The binder covers a mixed surface on its target, a DUF3846 domain-containing protein from the Bacillus cereus group. Strands and a neighbouring helix present aromatic and aliphatic side chains, with several charged residues alongside. The binder, a 67-residue minibinder, meets this surface with its first and third helices.

Target sequence: MKIRIARLDQNQQQLQVVEVENKLEVFQKIVDGYIERVGITPKIDLWCNDEGLFREDLKLNVLILHKGEPFAYIKGNVYFASYDDEGNTTSLSDEQIQELQKKMNKVAVMSNGETALAIHVD

Starting binder sequence: SRMRREMLERARRILEKALRRLEAMEGMEELAEEVREVIRKLDEADEDDDAEIARLIMEKVKIVARL

This is the structural model for those sequences.
């Protein structure tokens, strides 16, 4: 069974909307490891490598800001998906994809020259 | 807010993983103590300290990068 997700690969600054099989091994291949959830808005989760910060081969990709302060640094490929009332991973709607695109329109540049797409939550 | 709480819990989990790695290494006690101090500060932080929390999270990233 395929679902519609948005993925953001490291080195890309643009969401790619794709349909994938709703299977754990598919998601683990996207992030190259075990997956970790980071909630960003109601019904939209970000998923990333759960050991990503310990991986020297992964690049900074996403910076999460809470009230303007950087609260999470995320390395490597990520994907965004929705979930139902039982917590099952589900497709993103067109409205949710548009919301993500609006949230991820700014590039942050770190003092060491690394770049990331900034996501402002709350 | 729940987003703040989730981010702090994530930061804490990462520091716990870093601490376990440091505790398995010889000669790393000073860095291990630095990690313990950051964890302690994260556990004590409240909403008025969001700028300090962001600095503590940056310290976490620096610590992990040294491993």
């Amino acid at each position: 069974m395929k679902i519609r997700i948005a993925r953001l690969d490291q080195n890309q600054q643009q969401l790619q909307v794709v349909e994938v099989e709703n299977k754990l091994e598919v998601f683990q291949k996207i992030v190259d490891g075990y997956i970790e959830r980071v909630g960003i808005t109601p019904k939209i989760d970000l998923w990333c490598n759960d050991e990503g910060l310990f991986r020297e081969d992964l690049k900074l990709n996403v910076l999460i800001l809470h009230k303007g302060e950087p609260f999470a640094y995320i390395k490597g490929n990520v994907y965004f998906a929705s979930y139902d009332d039982e917590g099952n991973t589900t497709s993103l709607s067109d409205e949710q994809i548009q919301e993500l695109q609006k949230k991820m329109n700014k590039v942050a540049v770190m003092s060491n020259g690394e770049t990331a797409l900034a996501i402002h939550v709350d | 807010s729940r987003m703040r709480r989730e981010m702090l819990e994530r930061a804490r989990r990462i520091l716990e993983k870093a601490l376990r790695r440091l505790e398995a290494m010889e000669g790393m006690e000073e860095l291990a103590e630095e990690v313990r101090e950051v964890i302690r500060k994260l556990d004590e932080a409240d909403e008025d300290d969001d700028a300090e929390i962001a600095r503590l999270i940056m310290e976490k990233v620096k610590i992990v990068a040294r491993l």

All structures and binding outcomes here are computed predictions, not measurements. Each step makes one substitution in the parent sequence, the best design up to that point.

## Step 1: S1Q

The binder's N-terminal S1 only grazes the target's H66. How would binding shift if the binder took on S1Q?

Prediction: It would probably strengthen. Q1 makes no lasting contact with the target, so the contacts do not explain the gain. S1Q joins the parent sequence.

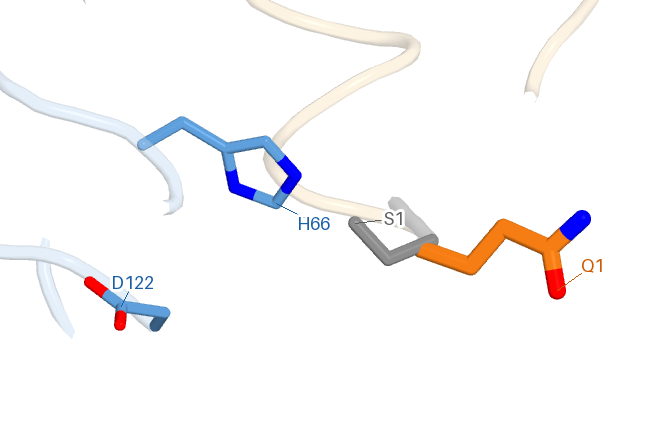
S1Q near the target's H66 and D122, with the old side chain gray, the new one orange and target residues blue. Each close-up shows one of several predicted models, with close polar atoms joined by dashes; the text follows the consensus of the predictions, so the two can differ.

## Step 2: M58Q

M58, in the binder's third helix, rests against the target's Y73. Is the interaction likely to be reinforced by M58Q?

Prediction: No, likely undermined, and severely. The variant cannot be placed on the target with confidence. Glutamine is about as long as methionine, but its polar amide may be a poorer partner for the aromatic ring.

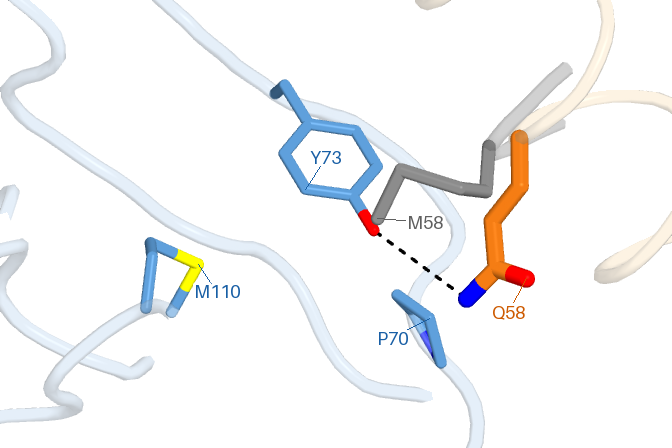
M58Q with the target's P70, Y73 and M110.

## Step 3: V64L

Late in the third helix, the binder's V64 sits against the target's L53 and F54. How would you describe the impact of V64L on binding?

Prediction: Strongly negative, most likely. No reliable bound arrangement emerges. Both side chains are hydrophobic, which suggests a problem of shape: leucine reaches farther and may crowd the patch.

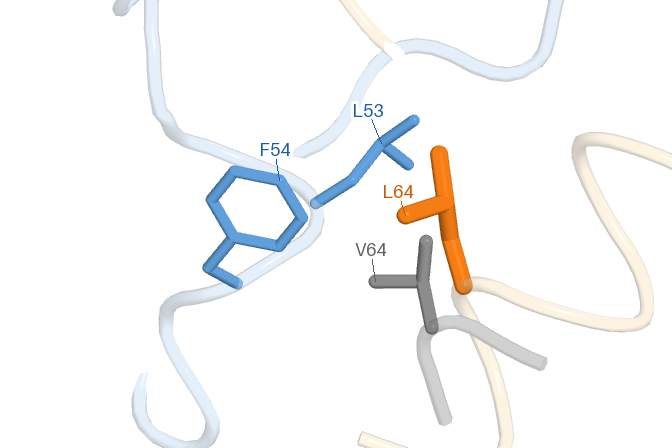
V64L beside the target's L53 and F54.

## Step 4: M7Q

M7, in the binder's first helix, touches the target's I64, H66, F71 and V121. If the binder carried M7Q, would its binding get stronger?

Prediction: No, it is expected to weaken sharply instead. The binder's placement becomes uncertain. An amide in these largely nonpolar surroundings probably gives up hydrogen bonds to water without replacing them.

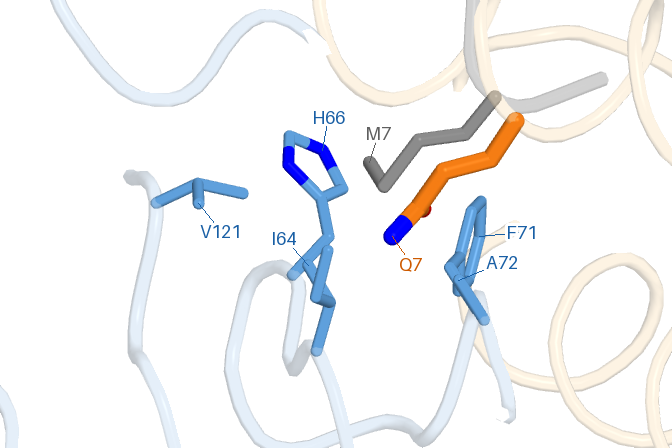
M7Q laid onto the parent's pose, with the target's I64, H66, F71, A72 and V121.

## Step 5: M7N

The binder's M7 still lies against the same target residues, and asparagine is shorter than glutamine. Is binding enhanced in the M7N variant?

Prediction: No, it is predicted to be greatly diminished. No convincing complex forms in the model, suggesting that a shorter amide brings the same polarity problem.

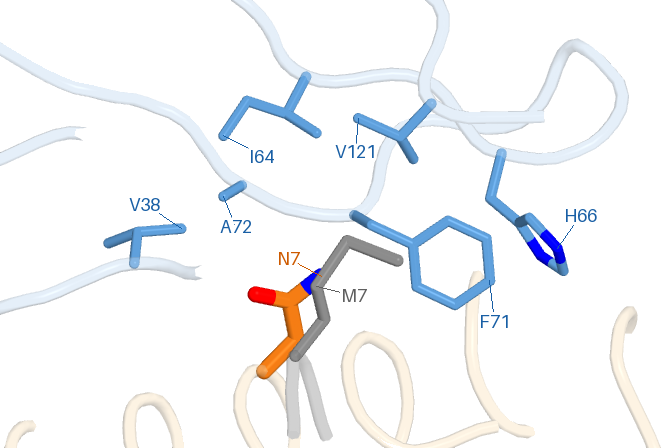
M7N among the target's V38, I64, H66, F71, A72 and V121.

## Step 6: A18P

A18, in the binder's first helix, meets the ring of the target's F54. How would binding shift with A18P?

Prediction: It would likely weaken a great deal. The variant finds no dependable position on the target. Proline lacks the backbone NH needed for helical hydrogen bonding, so it may distort the segment facing F54.

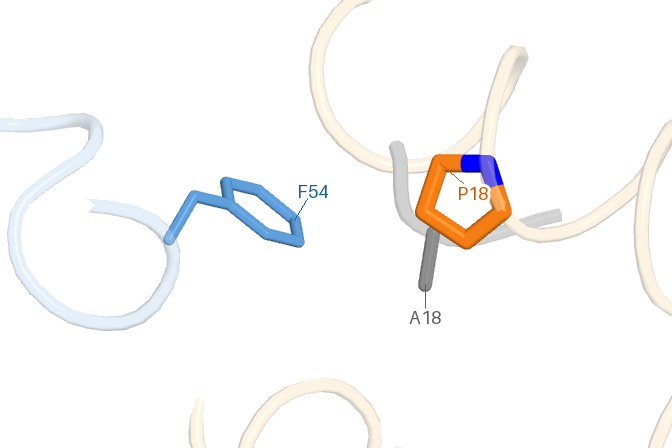
A18P next to the target's F54.

## Step 7: K60A

K60, in the binder's third helix, just brushes the target's L53. Is the interaction likely to be reinforced by K60A?

Prediction: Yes, likely reinforced. A60 has no persistent target contact, but the binder's R10 gains a hydrogen bond to the target's Y73 backbone, and the binder's M7 trades the target's V121 for V38. Removing the long, charged side chain may let the helices settle differently. K60A is carried forward with S1Q.

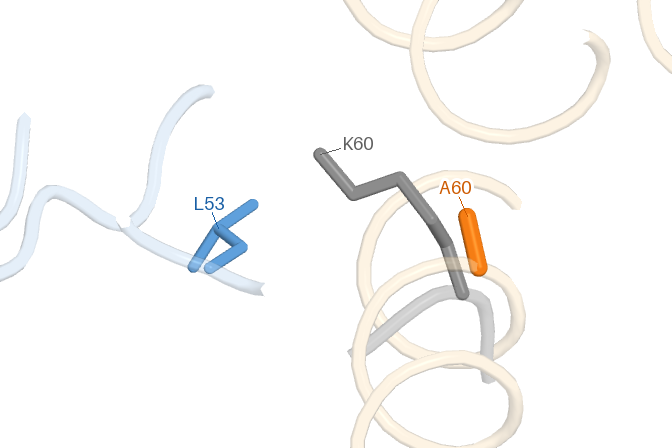
K60A near the target's L53.

## Step 8: A18I

In the new parent sequence, the binder's A18 still touches the target's F54. How would you describe the impact of A18I on binding?

Prediction: Very negative, most likely. I18 keeps that contact, but the binder's I14 and L67 both lose theirs with F54. The bulkier, branched side chain seems to hold the ring away from its other partners.

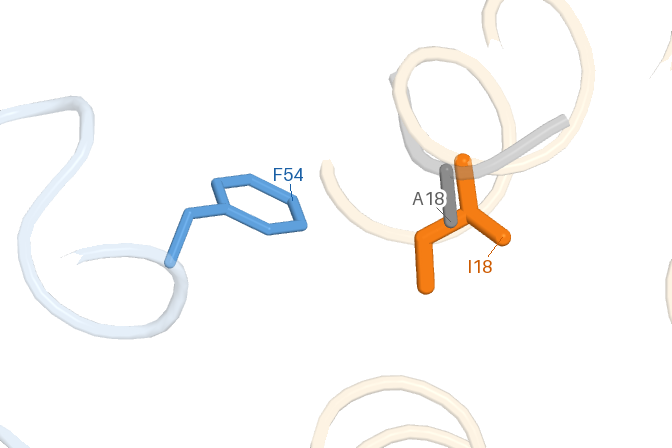
A18I beside the target's F54.

## Step 9: M7N

With K60A present, the binder's M7 contacts the target's V38, I64 and F71. If this binder carried M7N, would its binding get stronger?

Prediction: No, modelled binding becomes far weaker. N7 retains only F71, and the binder's A54 loses the target's P70. The amide appears to suit this site poorly in either background.

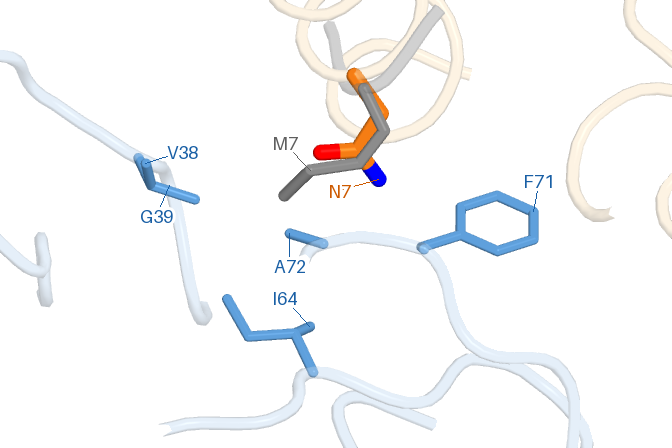
M7N with the target's V38, G39, I64, F71 and A72.

## Step 10: R10A

R10, in the binder's first helix, forms a salt bridge with the target's E36 and a hydrogen bond to the target's Y73 backbone. Is binding enhanced in the R10A variant?

Prediction: No, computed binding is much diminished. The bound geometry can no longer be trusted. Alanine's methyl group can make neither interaction, so the binder probably loses a polar anchor.

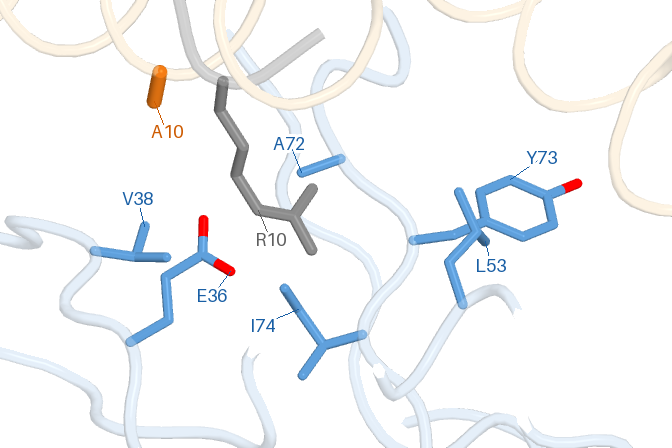
R10A with the target's E36, V38, L53, A72, Y73 and I74.

## Step 11: M7A

The binder's M7 remains against the target's V38, I64 and F71. How would binding shift if the binder took on M7A?

Prediction: It would probably strengthen. A7 touches only F71, so added contact is not the explanation. Alanine favors helices and buries no polar side chain, which suggests that glutamine and asparagine suffer from their polarity rather than from losing methionine's reach. M7A enters the parent sequence.

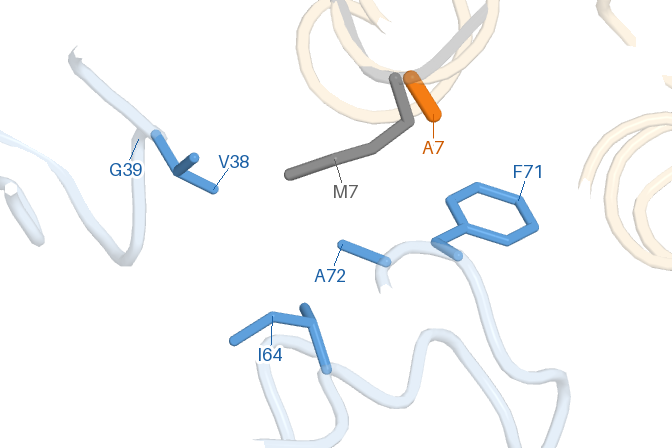
M7A among the target's V38, G39, I64, F71 and A72.

## Step 12: M25Q

M25 lies in a binder loop and has no regular partner on the target. Is the interaction likely to be reinforced by M25Q?

Prediction: No, likely left as is. Q25 also stays clear of the target, which probably explains the indifference. The parent sequence keeps M25.

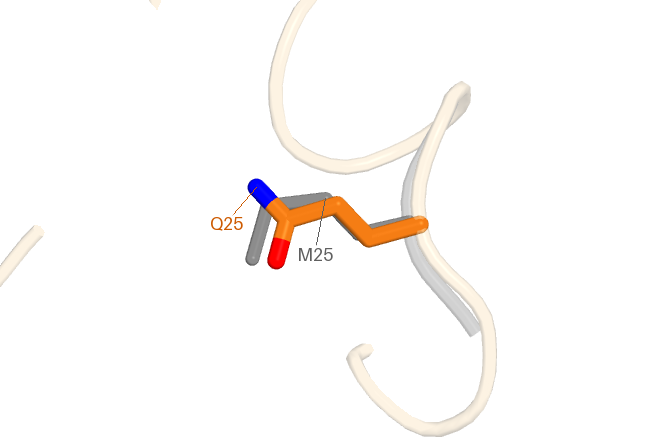
M25Q, with no target residue close enough to draw.

## Step 13: K62E

K62 belongs to the binder's third helix but does not engage the target. How would you describe the impact of K62E on binding?

Prediction: Negligible, most likely. E62 finds no partner either, so the reversed charge seems too remote to matter. K62 stays.

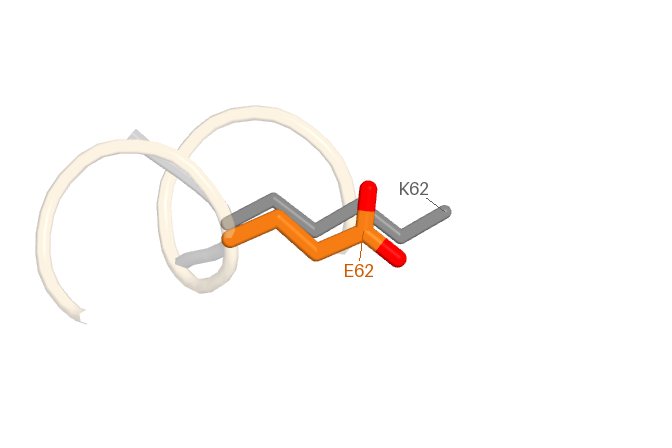
K62E, with no target residue near enough to show.

## Step 14: E37R

The binder's E37, in its second helix, makes no sustained target contact. If the binder carried E37R, would its binding get stronger?

Prediction: No, binding is expected to stay about the same. The arginine is equally unengaged, presumably because this helix lies outside the interface. The substitution is not kept.

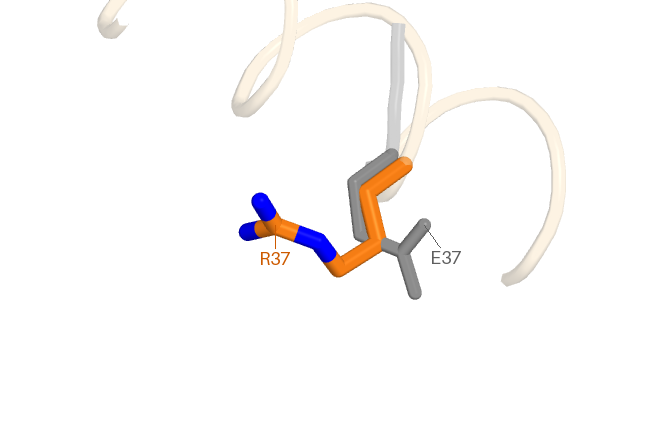
E37R, with no target residue within drawing range.

## Step 15: K41R

K41, also in the binder's second helix, has no stable contact with the target. Is binding enhanced in the K41R variant?

Prediction: No, predicted binding is essentially unaltered. R41 preserves the charge and adds no contact. The parent sequence is unchanged.

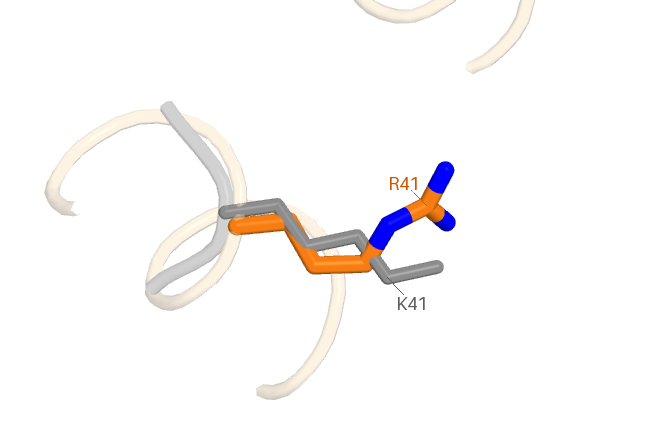
K41R, with no target residue close enough to appear.

## Step 16: M3I

Early in the first helix, the binder's M3 leans on the target's V121. How would binding shift with M3I?

Prediction: It would probably not shift. I3 keeps V121 and also reaches the target's H66 and F71, a reminder that more contact need not mean a better design. M3 is retained.

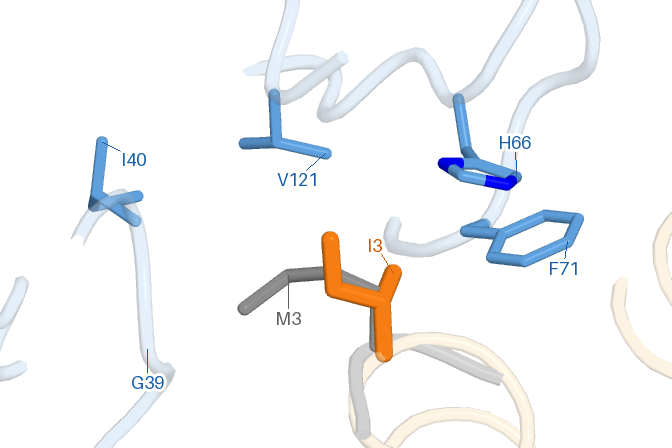
M3I with the target's G39, I40, H66, F71 and V121.

## The resulting design

The best design carries S1Q, M7A and K60A. It is predicted to bind far better than the starting design, and its interface is modelled with confidence.

Final binder sequence: QRMRREALERARRILEKALRRLEAMEGMEELAEEVREVIRKLDEADEDDDAEIARLIMEAVKIVARL

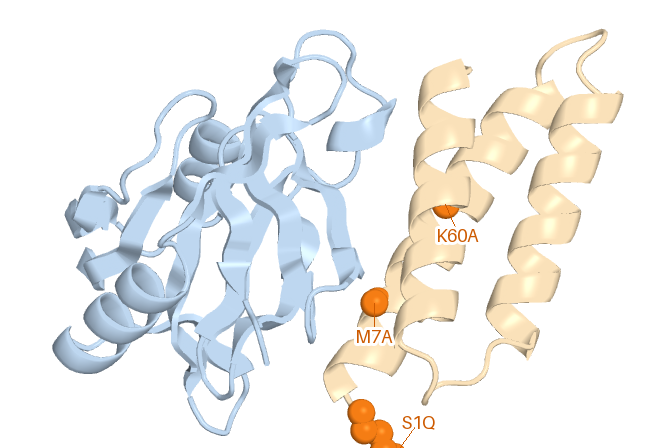
The whole final complex, with the target pale blue, the binder pale orange and side chains that differ from the start as orange spheres.

The predictions favor closely fitted nonpolar side chains over two target patches. The binder's I14, A18, V64 and L67 gather around the target's F54, with I14 and V64 also reaching L53. Size appears critical here: alanine is preferred to isoleucine or proline at binder position 18, and valine to leucine at 64. The binder's A7, I53, I57 and V61 cover the patch formed by the target's F71 and Y73. Position 7 does best with alanine, and position 58 prefers methionine to glutamine, although M58 is not a steady contact in the final model.

The favored designs also meet the target's acidic residues with basic ones. The binder's R10 pairs with the target's E36 and bonds to its Y73 backbone. The binder's R13, K17 and R21 form salt bridges with the target's E36, D50 and E51 respectively, though no step tests them.

Overall, the predictions favor keeping arginine at binder position 10 and avoiding amides at 7 and 58, proline at 18, and extra bulk against the target's F54. Fringe positions such as 1 and 60 can offer predicted gains, while the substitutions away from the interface make little difference.